Student: How does an antibody grip a site where charged side chains sit beside aromatic and aliphatic ones?

Tutor: It must cover nonpolar surface while compensating polar groups for the water they lose. That is the problem on human calcium homeostasis endoplasmic reticulum protein (CHERP). All structures and binding effects here are computed, not measured.

Student: The target sequence is: ETQLDMNEFDNLLQPIIDTCTKDAISAGKNWMFSNAKSPPHCELMAGHLRNRITADGAHFELRLHLIYLINDVLHHCQRKQARELLAALQKVVVPIYCTSFLAVEEDKQQKIARLLQLWEKNGYFDDSIIQQLQSPALGLG

The starting antibody Fv is: VH: EVQLVQSGAEVKKPGESLRISCKGSGYTFTTYYIHWVRQAPGQGLEWMGAINPSGGTTGYNQKFKGRVTISADKSISTAYLQWSSLKASDTAMYYCARSYWEGIFDYFDYWGQGTLVTVSS VL: AIQLTQSPSSLSASVGDRVTITCSATWQVNRLYWYLQKPGQSPQLLIYDDSNRATGVPDRFSGSGSGTDFTLKISRVEAEDVGVYYCQQWDDYPLTFGQGTKVEIK

A model of the two together, with the target as the first chain:
């Protein structure tokens, strides 16, 4: 049986959505690593982030700030050897990035695209995923 | 024009208290962390800690935790670094610097001019 | 804590030389930053996010690297480039700097 306290998760996500401070991101990241107990737990957390970010009507700051959280988690997965959490995030990153990129105008797209540059350089995703991220309309297709 | 202006140089004796300041201008003070960075004579840069002026949340390098207090008064756009009891080893240049509040902007784009603190008997 | 070790600790260069400074981290670093502290001055940002030049930084400065190994290059050093160069990270607490690389121009 796989259960997570999603109310607690959302309570940590809200400060990230609202203000996206370093402290808020760290708290959300630490919660995710503390709850990365099994592949199903990791998939529940990753899926929750995908659902929040890709929801119809989600505003840009919510999408961008939760992507900033994902970026921090991806980086620390290697340090913490959290292979299951990394794998779960890899399964959802294409809809997350592509929906967010396509929903906004050029200046906000540049903020999102900077993250792709970091992800590519740091090797979080294979070439197939990177190619989909580089062509957002095809990635959703 | 963005500026971080620090209080003037201090000459103190061991055991005395001290509070130095860093006043930000030309930007929205509460959208940036204020960091304190120490540089002992002839030495490199050492991060001491930071404050988020919006809510007053602080983070410290463990080396300095309990030795200094970082605070801010957002109504006058000023951050502070404070010792209750100085030691001779606190002799250093102290810089304030800012970093943007969003979580991937982990760099210092503006620095104060520095405050030299000399602690000698 | 993530420790950053710079190499070399110091160097002396002639105007026009290529200068290479490395920064090695004890763990992988997502984003690395470089600063120059000229004699008697506060540090100033040169490079953010590994390879992006800060506003007003000449294109003779370039940054590269990822993971644990990062490099700052000055393609043709000038007299004004004298000072101490520092790398910096804040991927986790505490924020740390490299120990510094002193560059003298002769």
């Amino acid at each position: 049986e796989t259960q997570l306290d999603m109310n607690e998760f959302d309570n940590l996500l809200q400060p990230i959505i609202d203000t996206c401070t370093k402290d808020a991101i760290s708290a959300g990241k630490n919660w995710m690593f503390s709850n990365a107990k099994s592949p199903p737990h990791c998939e529940l957390m990753a899926g929750h982030l995908r659902n929040r970010i890709t929801a119809d009507g989600a505003h840009f700051e919510l999408r961008l700030h939760l992507i900033y959280l994902i970026n921090d988690v991806l980086h620390h997965c290697q340090r913490k050897q959290a292979r299951e959490l990394l794998a779960a995030l890899q399964k959802v990153v294409v809809p997350i990035y592509c929906t967010s990129f396509l929903a906004v105008e050029e200046d906000k797209q540049q903020k999102i695209a900077r993250l792709l540059q970091l992800w590519e350089k740091n090797g979080y995703f294979d070439d197939s995923i990177i190619q989909q991220l580089q062509s957002p309309a095809l990635g959703l297709g | 024009e963005v500026q971080l202006v620090q209080s003037g140089a201090e000459v103190k004796k061991p055991g005395e208290s001290l509070r130095i300041s860093c006043k930000g201008s030309g930007y929205t003070f509460t959208t940036y962390y204020i960091h304190w960075v120490r540089q002992a004579p002839g030495q490199g840069l050492e991060w001491m800690g930071a404050i988020n002026p919006s809510g007053g949340t602080t983070g410290y390098n463990q080396k300095f935790k309990g030795r200094v207090t970082i605070s801010a008064d957002k109504s006058i756009s000023t951050a502070y670094l404070q010792w209750s009891s100085l030691k001779a080893s606190d002799t250093a240049m102290y810089y304030c610097a800012r970093s943007y509040w969003e979580g991937i902007f982990d760099y210092f784009d503006y620095w104060g001019q520095g405050t030299l603190v000399t602690v000698s008997s | 804590a993530i420790q950053l070790t710079q190499s070399p600790s110091s160097l002396s260069a002639s105007v026009g030389d290529r200068v290479t400074i490395t920064c090695s981290a004890t763990w992988q670093v997502n984003r690395l930053y470089w600063y120059l502290q000229k004699p008697g001055q506060s540090p100033q940002l040169l490079i953010y996010d590994d390879s992006n030049r800060a506003t007003g930084v000449p294109d003779r400065f370039s940054g590269s690297g990822s993971g644990t190994d990062f490099t700052l290059k000055i393609s043709r050093v000038e007299a004004e480039d004298v000072g101490v160069y520092y790398c910096q990270q804040w991927d986790d607490y505490p924020l740390t700097f490299g120990q510094g690389t002193k560059v003298e121009i002769k």

Numbering is sequential along each chain. Binder residues are marked heavy or light, and the rest are the target's. Would heavy S99T hurt binding?

Tutor: No, likely no real effect. Neither side chain at this CDR-H3 position holds a steady target contact. The start remains the current lead.

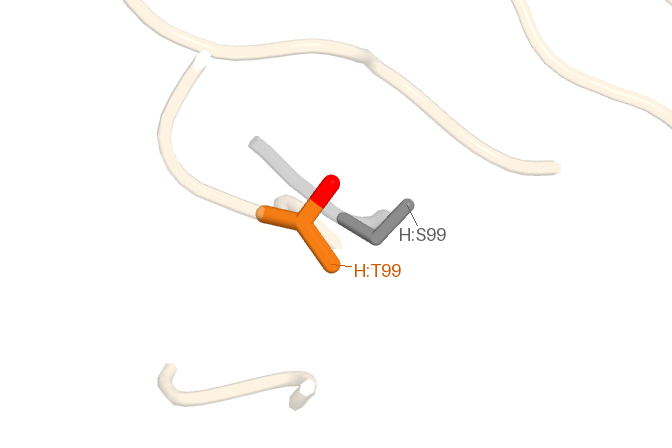
Heavy S99T has no target residue near enough to draw; close-ups show old side chains gray, new ones orange and target residues blue. Dashes in these pictures mark polar contacts in a single prediction; the text follows the consensus of the predictions, so the two can differ.

Student: Is heavy T57N bad news for binding?

Tutor: No, the prediction is neutral. Threonine and asparagine in CDR-H2 both merely graze D23, and the edit is not kept.

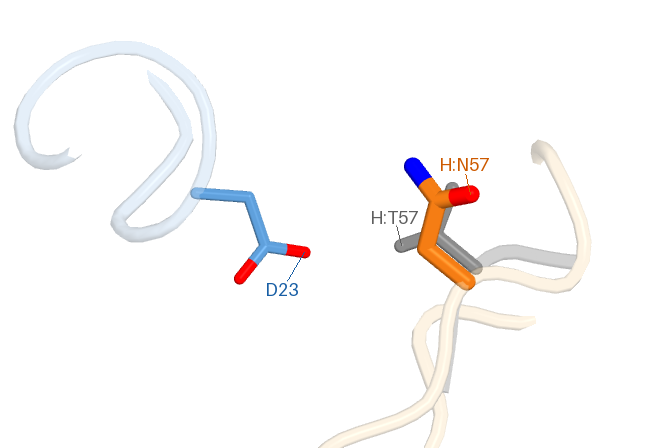
Heavy T57N is shown with target D23.

Student: In what direction, if any, would heavy S99D move binding?

Tutor: Sharply upward, by prediction. Where serine has no steady partner, aspartate forms a salt bridge with K22. Since threonine changes little there, the negative charge probably matters. The pose also shifts, with heavy W101 packing against K22 and heavy N52 hydrogen-bonding to D23, so the bridge may not act alone. This candidate becomes the current lead.

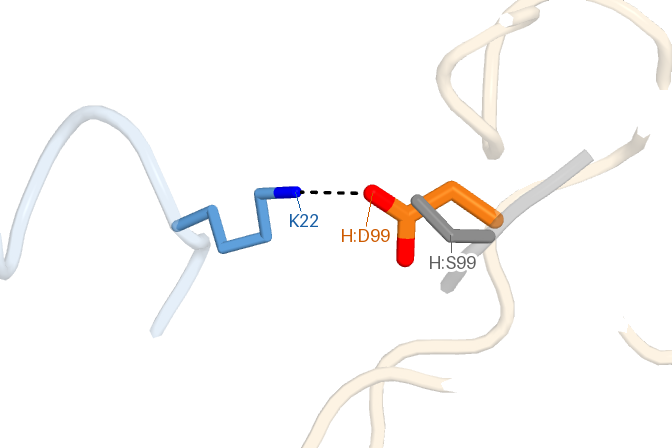
Heavy S99D is shown with target K22, the old binder laid onto the new pose.

Student: Does heavy D106W reduce affinity?

Tutor: Yes, predicted affinity falls. This CDR-H3 residue trades a salt bridge with K22 for packing against it, while light D91 loses bonds to H75 and R79. The bulky ring may fit poorly beside the lysine. The current lead stands.

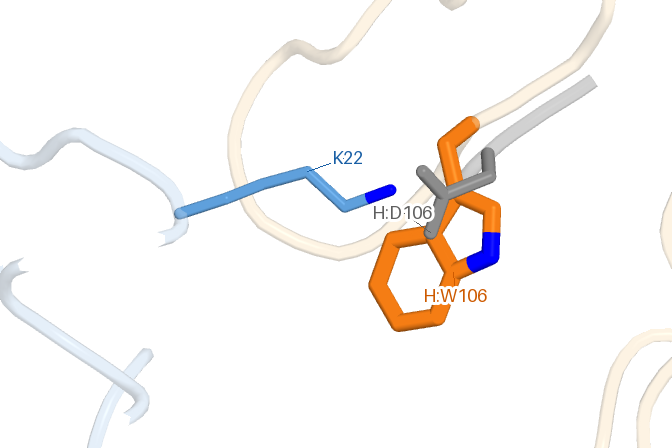
Heavy D106W is shown with target K22.

Student: Would light Q28I hurt how the binder sticks?

Tutor: No, little change is expected. This CDR-L1 position keeps its backbone hydrogen bond with R79, which may explain the tolerance. Glutamine stays.

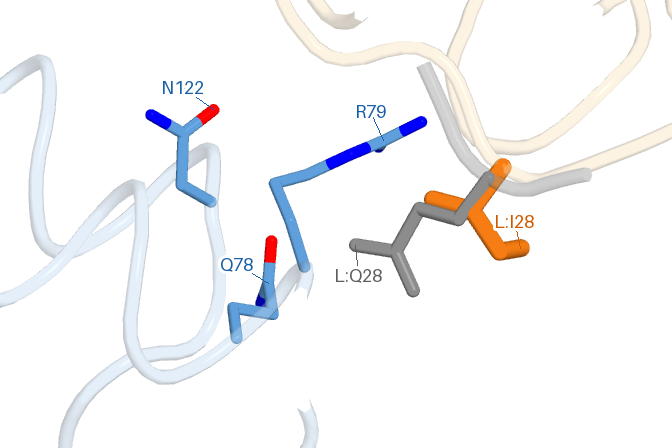
Light Q28I is shown with target Q78, R79 and N122.

Student: Is heavy D106Q bad news?

Tutor: No, modelled binding is about the same, so the current lead holds. Glutamine gives up the salt bridge and only brushes K22, and light D91 loses the same bonds as with tryptophan. That points to bulk, more than lost charge, as tryptophan's problem.

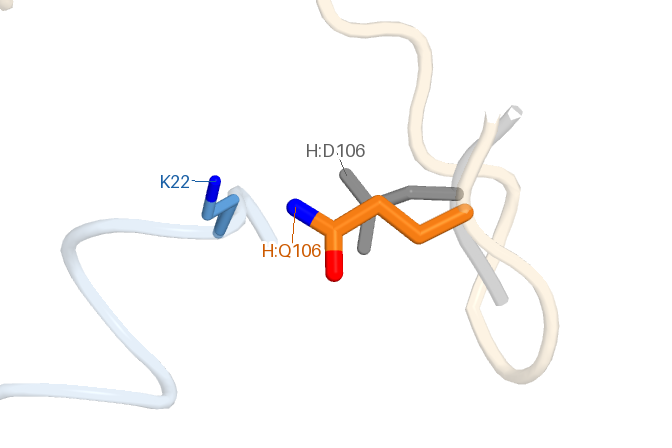
Heavy D106Q is shown with target K22.

Student: Which way, if any, would heavy D106E move binding?

Tutor: Upward, in the prediction. Glutamate keeps the salt bridge with K22 and also packs against it. Its extra methylene plausibly gives better reach without a ring's bulk. The edit joins heavy S99D in the current lead.

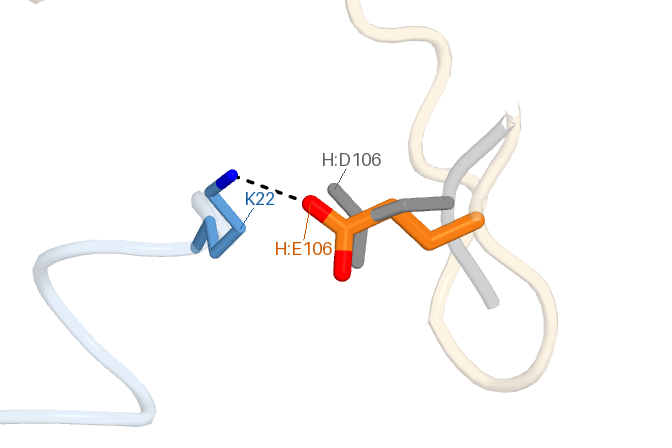
Heavy D106E is shown with target K22.

Student: Does light R31Y + D91W + D92Y reduce affinity?

Tutor: Yes, a large drop is predicted. Light Y31 swaps arginine's faint touch on H75 for packing on L118 and a hydrogen bond to N122. In CDR-L3, light W91 still lies against H75 and R79, adding backbone hydrogen bonds, and light Y92 packs more closely on R79.

Those gains don't explain the drop. Removing two acids near R79 may, as may losing the bridge from heavy E102 to R114, but no single edit can be blamed. None is kept.

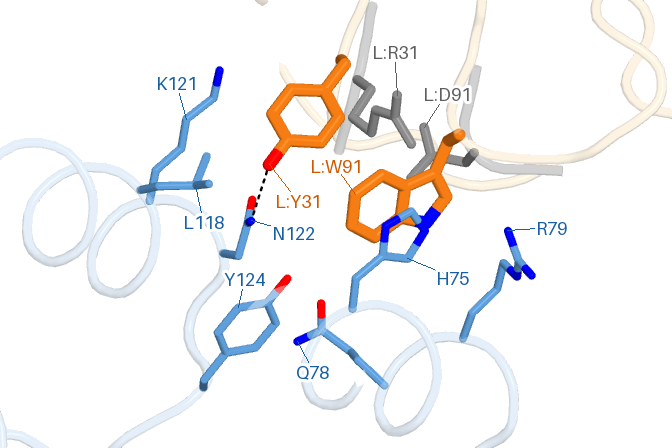
Light D91W + R31Y is shown with target residues including H75, R79, L118 and N122.

Student: Would heavy Y33K + light R31F hurt binding?

Tutor: Yes, it's predicted to hurt badly. Heavy Y33, in CDR-H1, rests against K22 and D23 and hydrogen-bonds to D23. Lysine bridges to D23 but brings positive charge close to K22. Light F31 packs on H75, which arginine hardly reaches. Repulsion at K22 is a plausible cause, though the edits aren't separated. The current lead stays.

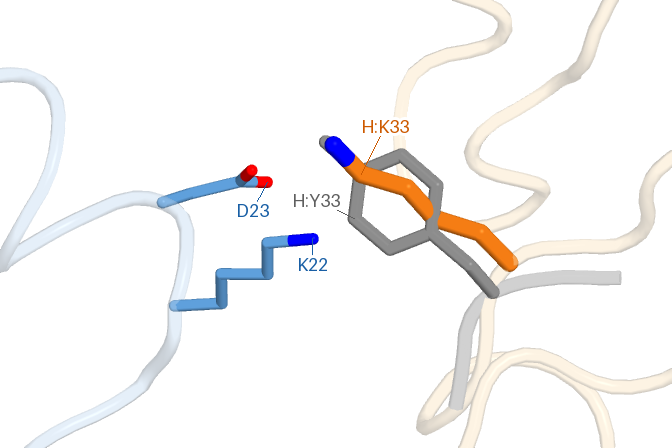
Heavy Y33K is shown with target K22 and D23.

Student: Is heavy N52Y + light N30T + light D50Y bad news?

Tutor: Yes, computed binding suffers. Heavy Y52 replaces a hydrogen bond to D23 with packing. Light T30 stays against N122 but loses hydrogen bonds with Q78 and K121. In CDR-L2, light Y50 leans on K121 where aspartate forms a salt bridge. Together, these lost polar contacts seem to outweigh the gains, and the candidate is dropped.

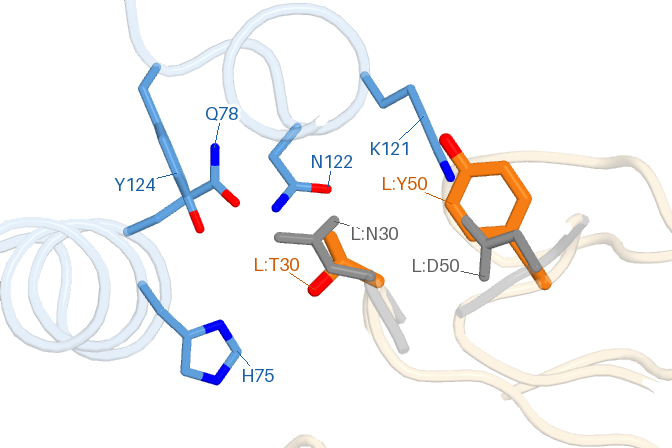
Light N30T + D50Y is shown with target residues including Q78, K121 and N122.

Student: In what direction, if any, would heavy F105E + light W27E + light R31Y move binding?

Tutor: Upward, according to the prediction. Two aromatics that scarcely meet the target become salt-bridging acids: heavy E105 pairs with R114, and light E27 with R79. Light Y31 packs on H75 and L118 and hydrogen-bonds to N122, while light D49 gains a bridge to K121.

Charge matching probably helps, but the credit belongs to the set. Light R31Y also appears in a much poorer candidate, so its own effect is unresolved. All three edits enter the current lead.

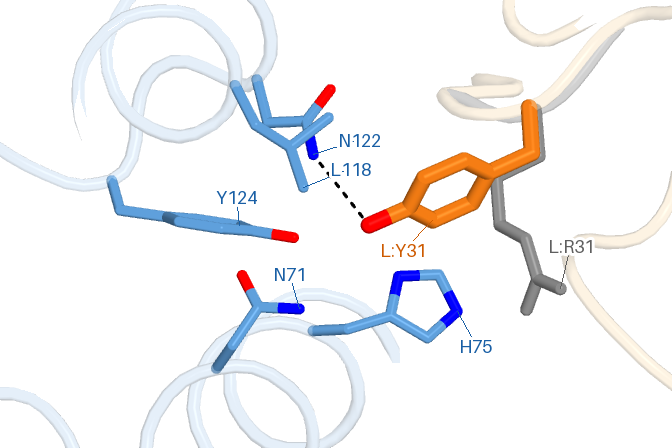
Light R31Y is shown with target residues including H75, L118 and N122.

Student: Does heavy T57Y + heavy E105S + light D49E reduce affinity?

Tutor: No, predicted affinity stays about level. Heavy Y57 still only skims D23. Heavy S105 holds R114 by a hydrogen bond in place of a salt bridge, and light E49 loses the bridge to K121. Neither bridge appears essential, perhaps because both target residues keep a partner. The edits are not carried forward.

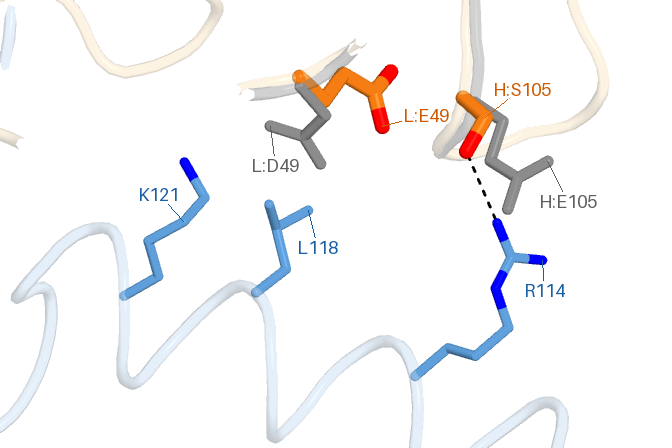
Heavy E105S + light D49E is shown with target R114, L118 and K121.

Student: Would heavy Y33D hurt binding?

Tutor: No, no real effect is predicted. Aspartate exchanges tyrosine's packing and D23 hydrogen bond for a salt bridge with K22, apparently an even trade. That suggests losing the ring is not what troubles the lysine candidate. Tyrosine stays.

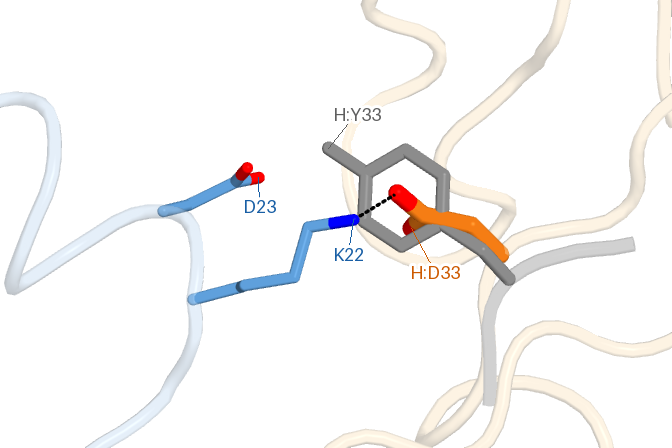
Heavy Y33D is shown with target K22 and D23.

Student: Is heavy I104V + light D50E + light D92A bad news?

Tutor: No, the modelled result is neutral. Heavy V104 loses R114 but still covers Y68, L115 and L118. Light E50 preserves the K121 bridge, and light A92 keeps its packing on R79 without the salt bridge. Enough of the chemistry seems to survive, and the current lead is unchanged.

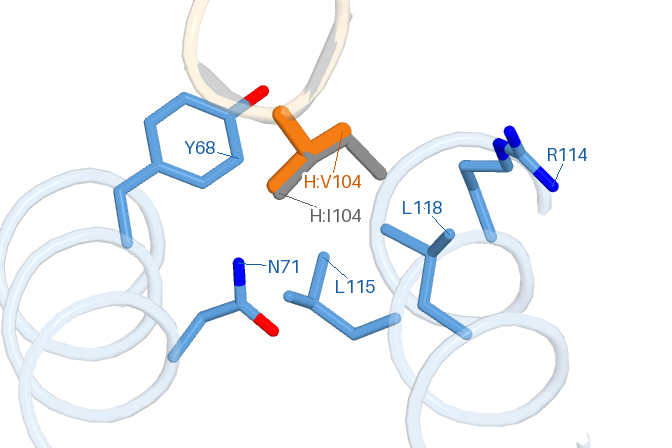
Heavy I104V is shown with target Y68, N71, R114, L115 and L118.

Student: Which candidate is best overall?

Tutor: The one with heavy S99D + F105E + D106E and light W27E + R31Y. It is predicted to bind far better than the start, with a confidently modelled interface. Its sequence is: VH: EVQLVQSGAEVKKPGESLRISCKGSGYTFTTYYIHWVRQAPGQGLEWMGAINPSGGTTGYNQKFKGRVTISADKSISTAYLQWSSLKASDTAMYYCARDYWEGIEEYFDYWGQGTLVTVSS VL: AIQLTQSPSSLSASVGDRVTITCSATEQVNYLYWYLQKPGQSPQLLIYDDSNRATGVPDRFSGSGSGTDFTLKISRVEAEDVGVYYCQQWDDYPLTFGQGTKVEIK

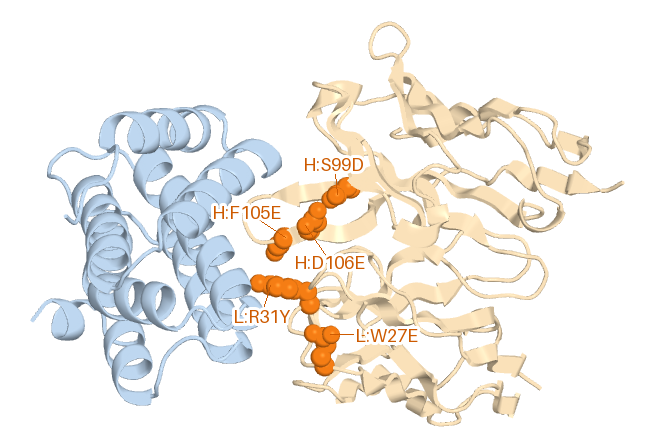
The final complex shows the target in pale blue and the binder in pale orange, with side chains that differ from the start as orange spheres.

Student: So what does this target want from a binder?

Tutor: The predictions favor acids facing its lysines and arginines. The clearest case is K22, met by aspartate at heavy 99 and glutamate at heavy 106. Heavy E105 meets R114, light E27 and D92 meet R79, and light D49 and D50 meet K121, though some of these bridges appear dispensable.

The favored design also has an aromatic at heavy 101 against C20, T21, K22 and I25, a branched aliphatic at heavy 104 over Y68, L115 and L118, and tyrosine at light 31 against H75 and L118. Heavy Y33, heavy N52 and light N30 supply hydrogen bonds.

The predictions disfavor tryptophan at heavy 106. Less certainly, because the edits come in groups, they argue against positive charge beside K22 and against replacing small polar partners of D23, R79 and K121 with large rings.